Target, an archaeal DUF6036 domain-containing protein: MRTMEEILKDVCSYLNSKGIDYVLIGGIAVIAYGNPRTTVDIDIIIQLEKEDIKEFAEFLKSEGFFSDPHDLKKALDEKSHFTAEMKDTLFRIDLKGVYSKNDRRTMNNRKKIEFEGIPMFIASPEDTIAHKLLYGSEQDINDAEGIYIRQLKRLNISYLKKICKEMNVEEDLDKMQKKLNDVLNEMGEDT

Starting design, a minibinder of 63 residues: RKLTYEELKAFFSFFFLLFLKFFGAILNADDDDDDDDDYYNLVIREARREFDEMLEKEWRRQQ

A model of the two together, with the target as the first chain:
Amino acid sequence: MRTMEEILKDVCSYLNSKGIDYVLIGGIAVIAYGNPRTTVDIDIIIQLEKEDIKEFAEFLKSEGFFSDPHDLKKALDEKSHFTAEMKDTLFRIDLKGVYSKNDRRTMNNRKKIEFEGIPMFIASPEDTIAHKLLYGSEQDINDAEGIYIRQLKRLNISYLKKICKEMNVEEDLDKMQKKLNDVLNEMGEDT
Amino acid sequence: RKLTYEELKAFFSFFFLLFLKFFGAILNADDDDDDDDDYYNLVIREARREFDEMLEKEWRRQQ
Repeated sequence: MRTMEEILKDVCSYLNSKGIDYVLIGGIAVIAYGNPRTTVDIDIIIQLEKEDIKEFAEFLKSEGFFSDPHDLKKALDEKSHFTAEMKDTLFRIDLKGVYSKNDRRTMNNRKKIEFEGIPMFIASPEDTIAHKLLYGSEQDINDAEGIYIRQLKRLNISYLKKICKEMNVEEDLDKMQKKLNDVLNEMGEDT
Repeated sequence: RKLTYEELKAFFSFFFLLFLKFFGAILNADDDDDDDDDYYNLVIREARREFDEMLEKEWRRQQ
């Protein structure tokens, strides 16, 4: 049985070996910076050039995903998401290109970590919080809160406020900060 | 198809390990080496509890 860890390492190793720029977002970023949880989705923003499409689609196929290069090309051309489901599992890879200012910002501010000897590029905690506030479901807000608390000592608060303002979620950020202020004071942590 | 308890336990255990590996990788990349052993152990203990609760909840749901 393949694990999320094994899939992540294989996909990131492939992208690194081809010099393809990418950033892991969504649930993986939450696992990296926030509260414990599971996910069956690998969400990626990828800078995939036309000449790389066929080989990448074949790589995903070799990893056990249903992956049609024509569908991948069409998704990128239409600036939509491409979803590849893994055979006989619930795991999925969900890809999008760099389509918007927010995608470009997330890519530009991605964090490089070393995961068991493999470079991995993950969305910043700040960008992840902002996107979770934008989507705004109960789970998204819980994810954002977990990242904010766990990463508090390292967060660039000025940057977080700036991007939340640009994304029109500054009010949501303020609400979250007020809610969490009592928790942080009770923990006796310095600000 | 229903999963056995052992299959479900393995699923959550893999995610617990994944969480710990990310936590370690991000902590090691931090230039601040004043990390408190108590903080580290608290995070691990709370993460274990949360994954055990997820496992129990999912197992009950399948019954």

The site combines a hydrophobic patch, formed by target helix residues such as I28, I31 and A32 and strand residues I113 and F115, with a loop running from G34 to V40. The binder's first helix lies across both, and its second meets the loop. Nothing here is measured in a lab: the structures are computer predictions, and each effect is judged from them. Every mutant is made from and compared with the current lead, initially the starting design.

## Mutant 1

Q: What does I26V+N41R+F51M+D52R do?

A: It is predicted to weaken binding greatly. Binder V26 keeps isoleucine's contacts with target A32 and Y33, and neither new arginine finds a steady partner. Methionine at 51 holds target P36 but loses R37, which may matter, although no mutation is isolated.

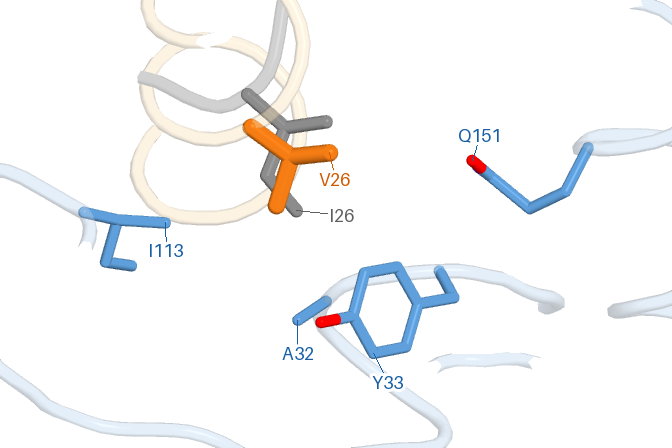
I26V near target A32, Y33, I113 and Q151, with the old side chain gray, the new one orange and target residues blue. Here and below, any dashes link polar atoms that lie close in one sampled model; some don't hold up in repeat predictions, and the text doesn't count them.

## Mutant 2

Q: How does F12P, in the first helix, fare?

A: Predicted binding weakens sharply. Proline still touches target T38, but binder E50 and F51 lose target P36. Proline lacks the backbone hydrogen that a helix needs for bonding, so it may distort the fold.

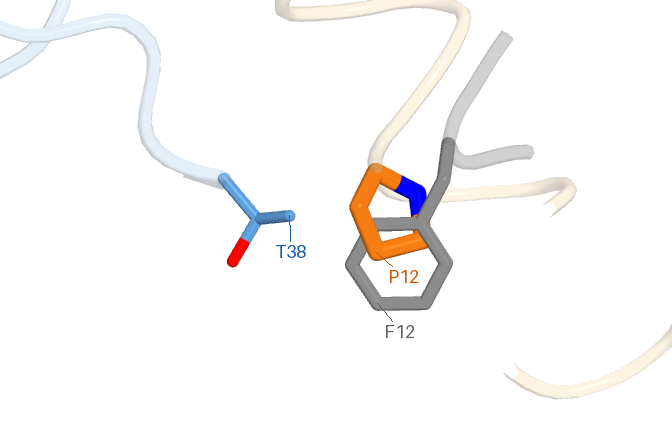
F12P beside target T38.

## Mutant 3

Q: What follows from L18M+F22H+E50K+M54R?

A: Binding is predicted to weaken severely, and the binder cannot be placed reliably. In the current lead, L18 and F22 cover the hydrophobic patch, so a polar histidine there is a plausible cause, though the other mutations may contribute.

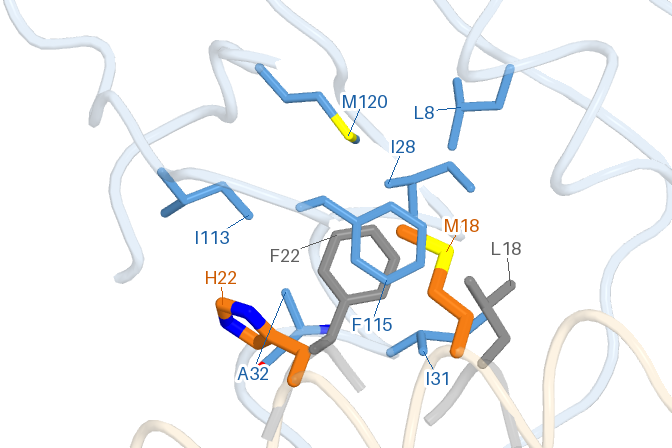
F22H and L18M with target L8, I28, I31, A32 and F115.

## Mutant 4

Q: What is the effect of A47Y, in the second helix?

A: It is predicted to weaken binding. Alanine touches target P36, while tyrosine also reaches G34 and N35. Meanwhile binder F15 and L18 lose target M4, suggesting that the bulky ring gains its contacts by nudging the first helix.

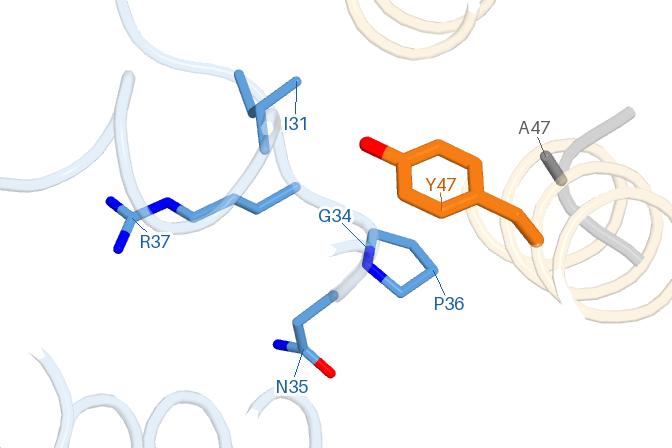
A47Y with target I31 and loop residues G34 to R37.

## Mutant 5

Q: What happens with F11Q, in the first helix?

A: A large weakening of binding is predicted. Phenylalanine rests against target T38, whereas glutamine only grazes it, and binder L18 loses target M4 and E5. A broad ring may help seat this end of the helix.

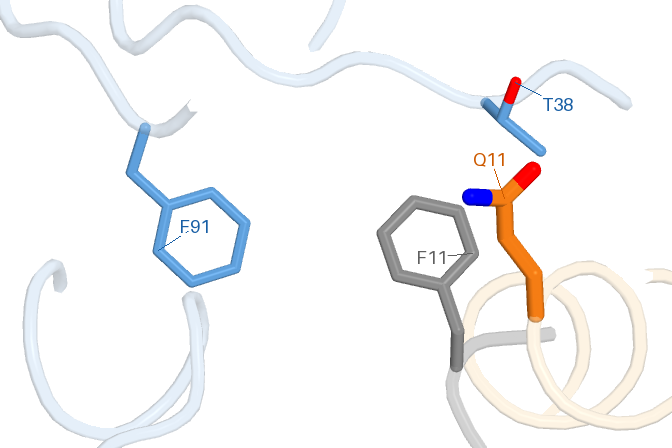
F11Q near target T38 and F91.

## Mutant 6

Q: How does V43T+E50F+F51T+M54I, all in the second helix, compare?

A: It is expected to weaken binding greatly. Binder F50 reaches target N35 and position 43 stays peripheral, but T51 and I54 only brush target P36 and give up R37. Thinner cover over the loop may explain the result.

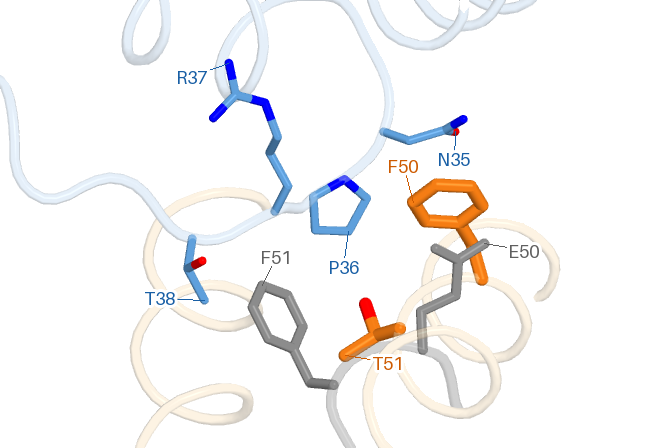
F51T and E50F along target N35 to T38.

## Mutant 7

Q: What does A25V do in the first helix?

A: Predicted binding weakens steeply. Valine settles against target I113, which alanine hardly reaches, but binder L18 loses target M4 and E5. The branched side chain may crowd the strand or suit the helix less well.

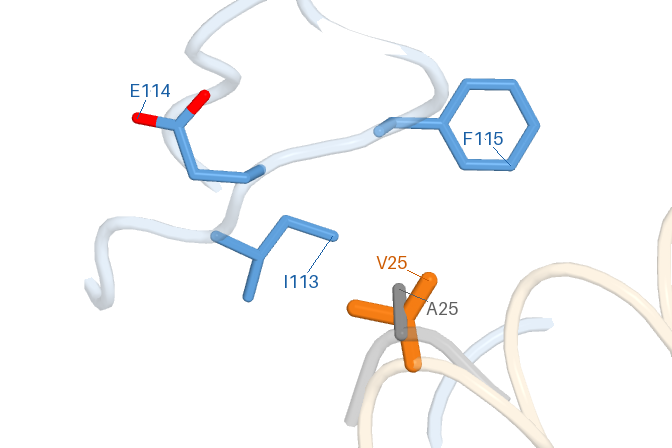
A25V beside target I113, E114 and F115.

## Mutant 8

Q: What comes of F11Y+K21M+F23Y+M54L?

A: The set is predicted to weaken binding greatly, leaving the binder's placement uncertain. Methionine cannot make the salt bridges from binder K21 to target E5 and E116. That is a likely cost, but it cannot be separated from the other changes.

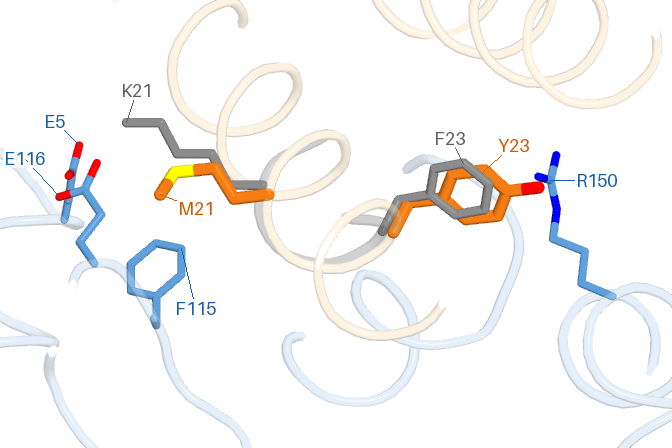
K21M and F23Y with target E5, F115, E116 and R150.

## Mutant 9

Q: How about F15L+L17R+K21Y+M54W?

A: Binding is predicted to weaken sharply. Binder R17 takes over the salt bridges to target E5 and E116 but lies near the like charge of target K9, while binder L15 loses target M4 and T38. The whole binder shifts, so keeping the same charged partners does not ensure the same fit.

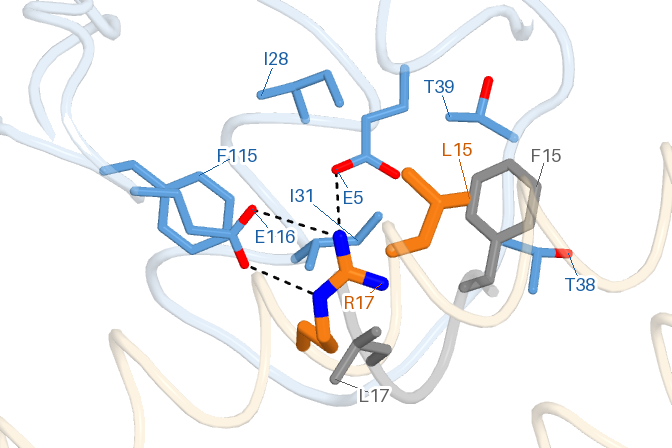
F15L and L17R with target E5, I31, T38, T39 and E116.

## Mutant 10

Q: What does I26T+D30E+E50Q+F51Y change?

A: It weakens predicted binding greatly. Binder Q50 and Y51 add hydrogen bonds to target R150 and the R37 backbone. However, binder T26 leaves target A32 and Y33, and E30, in the binder's loop, loses the salt bridge to target R154. These losses may outweigh the new bonds.

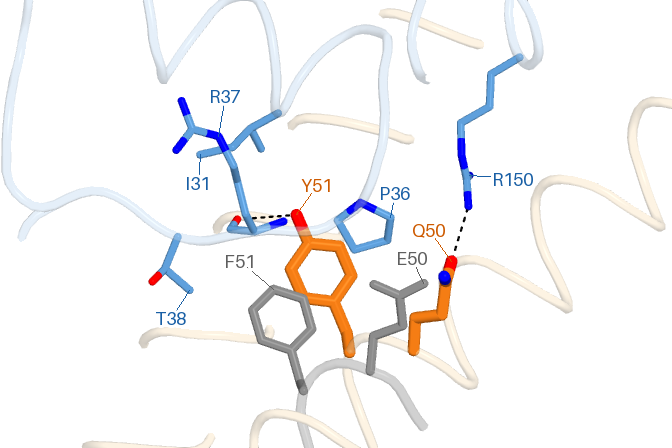
F51Y and E50Q near target P36, R37, T38 and R150.

## Mutant 11

Q: Where does L17M+F19M+F51L+M54H leave the design?

A: Binding is expected to weaken severely. Binder M19 trades target P36 for G34 and N35, and M17 has no lasting contact. Binder L51 and H54 both lose target R37, although the histidine bonds to the P36 backbone. Removing the phenylalanines around the loop may be the cost.

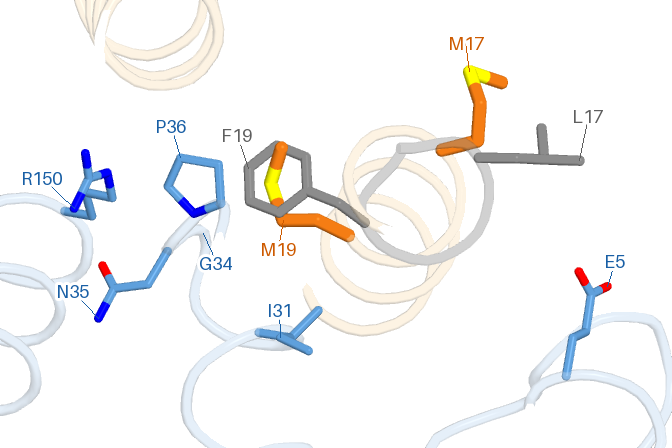
F19M and L17M with target E5, I31 and G34 to P36.

## Mutant 12

Q: What results from F15Q+F22L+I26V+D52E?

A: It is predicted to strengthen binding and becomes the current lead. Binder Q15 keeps target T38 and hydrogen bonds to the T39 backbone, a natural partner for an amide. Binder L22 stays in the hydrophobic patch, V26 adds target I113, and E52 makes no steady contact. No mutation earns the credit alone, and I26V also appears in mutant 1, with the opposite outcome.

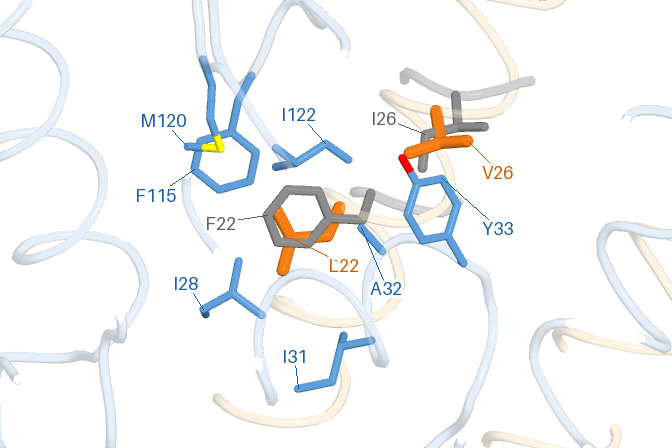
F22L and I26V against target I28, I31, A32, Y33 and F115.

## Mutant 13

Q: What does F23L do in the first helix?

A: Predicted binding strengthens, and the mutation joins the current lead. Leucine keeps target G34 but gives up Y33. Elsewhere, binder Y39 now meets target R150, and binder Y40 hydrogen bonds to the R150 backbone and target Q151. The smaller side chain may let the second helix settle closer.

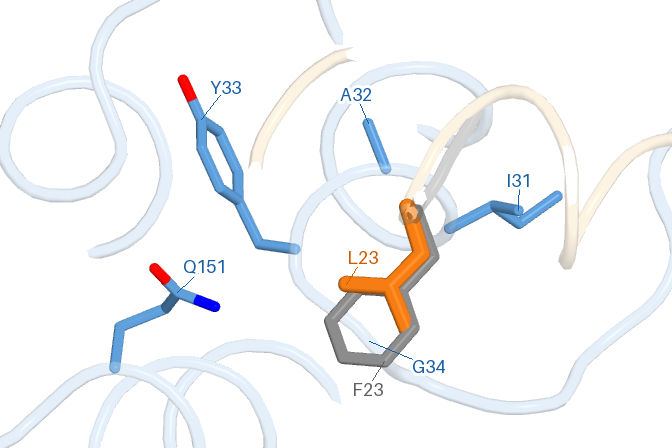
F23L near target I31 to G34 and Q151.

## Mutant 14

Q: How does F12L+K21W+A29W+D36P fare?

A: It is predicted to weaken binding greatly, and no dependable arrangement emerges. It removes the charges that pair binder K21 with target E5 and E116, and binder D36 with target R154. Bulky tryptophans and a proline in the second helix could also contribute.

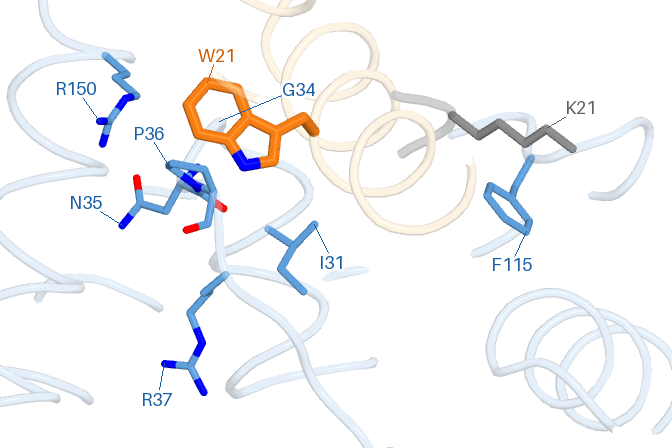
K21W, with the mutant laid onto the earlier design's pose, shown with target I31, G34 to R37, F115 and R150.

## Mutant 15

Q: What happens with D31G, in the binder's loop?

A: Predicted binding is essentially unchanged, and the current lead stays. Neither residue holds a target contact, which fits the indifference to losing this charge.

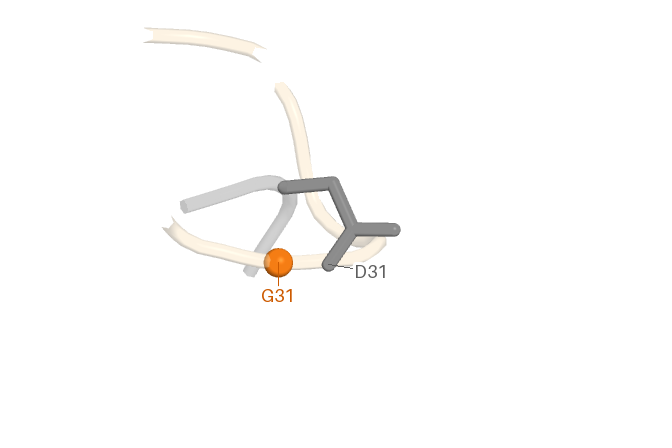
D31G, with no target residue close enough to draw.

## Mutant 16

Q: What is the effect of F11W?

A: Binding is predicted to stay about level, so F11 is kept. Tryptophan retains target T38 but not V40. Together with the earlier F11Q, this suggests that a large ring against T38 matters more than which ring it is.

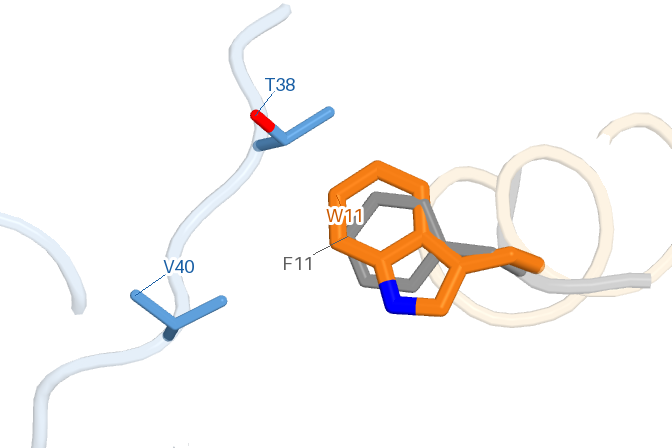
F11W beside target T38 and V40.

## Mutant 17

Q: How does D35E, in the second helix, compare?

A: It leaves predicted binding much the same and is not adopted. Aspartate only skims target K153, and glutamate has no steady partner, so little appears to be at stake.

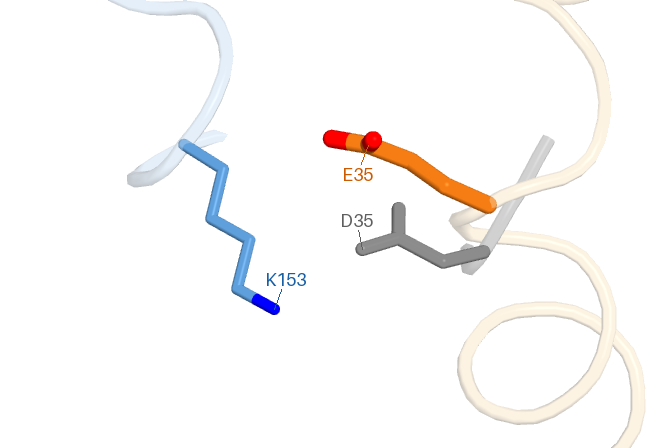
D35E near target K153.

## Mutant 18

Q: What does the charge reversal E56K do?

A: No real change in binding is predicted, and the current lead stands. Neither side chain at this second-helix position steadily engages the target, and new packing of binder Y40 against target R150 brings no evident benefit.

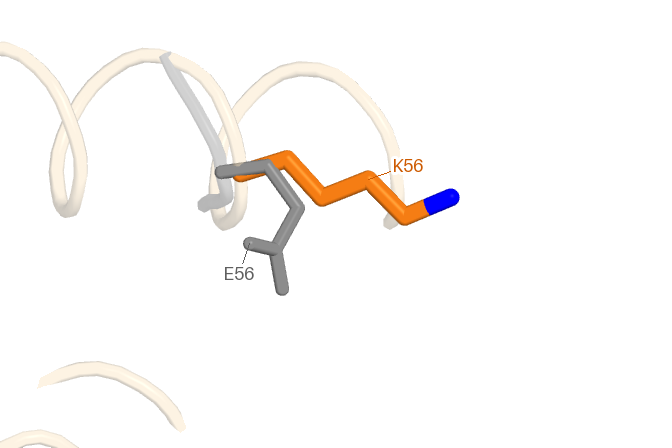
E56K, with no target residue near enough to show.

## The resulting design

The best design overall is mutant 13, carrying F15Q+F22L+F23L+I26V+D52E: RKLTYEELKAFFSFQFLLFLKLLGAVLNADDDDDDDDDYYNLVIREARREFEEMLEKEWRRQQ

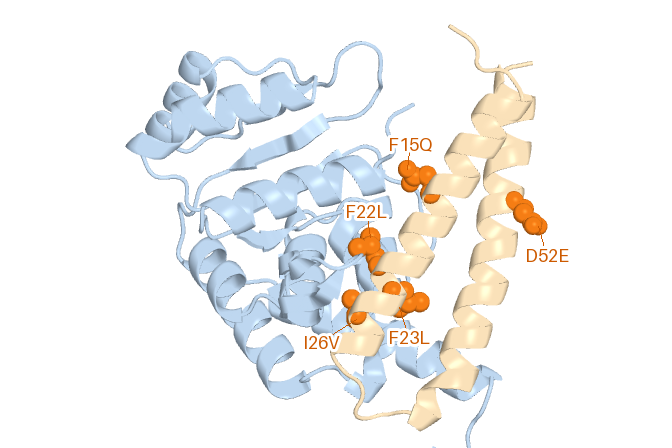
The final complex, with the target pale blue, the binder pale orange and side chains that differ from the start as orange spheres.

The predictions favor a first helix that lays hydrophobic L18, L22 and V26 across the target's patch, with a positive K21 between target E5 and E116. Along the target loop, they favor an aromatic ring at binder position 11 and retain F12, F19 and F51, with Q15 bonding to the target backbone. Leucine is preferred to phenylalanine at binder position 23, apparently helping binder Y39 and Y40 reach target R150 and Q151, while acidic binder D36 pairs with target R154. Support for binder positions 15, 18, 19, 21, 22, 26, 36 and 51 comes only from contacts and combined mutations.

The predictions disfavor glutamine at binder position 11, proline at 12, valine at 25 and tyrosine at 47, even though the last two add local contacts. They also disfavor combinations that put polar side chains at 22 or 26, remove the salt bridges, or strip the phenylalanines from around target P36 and R37.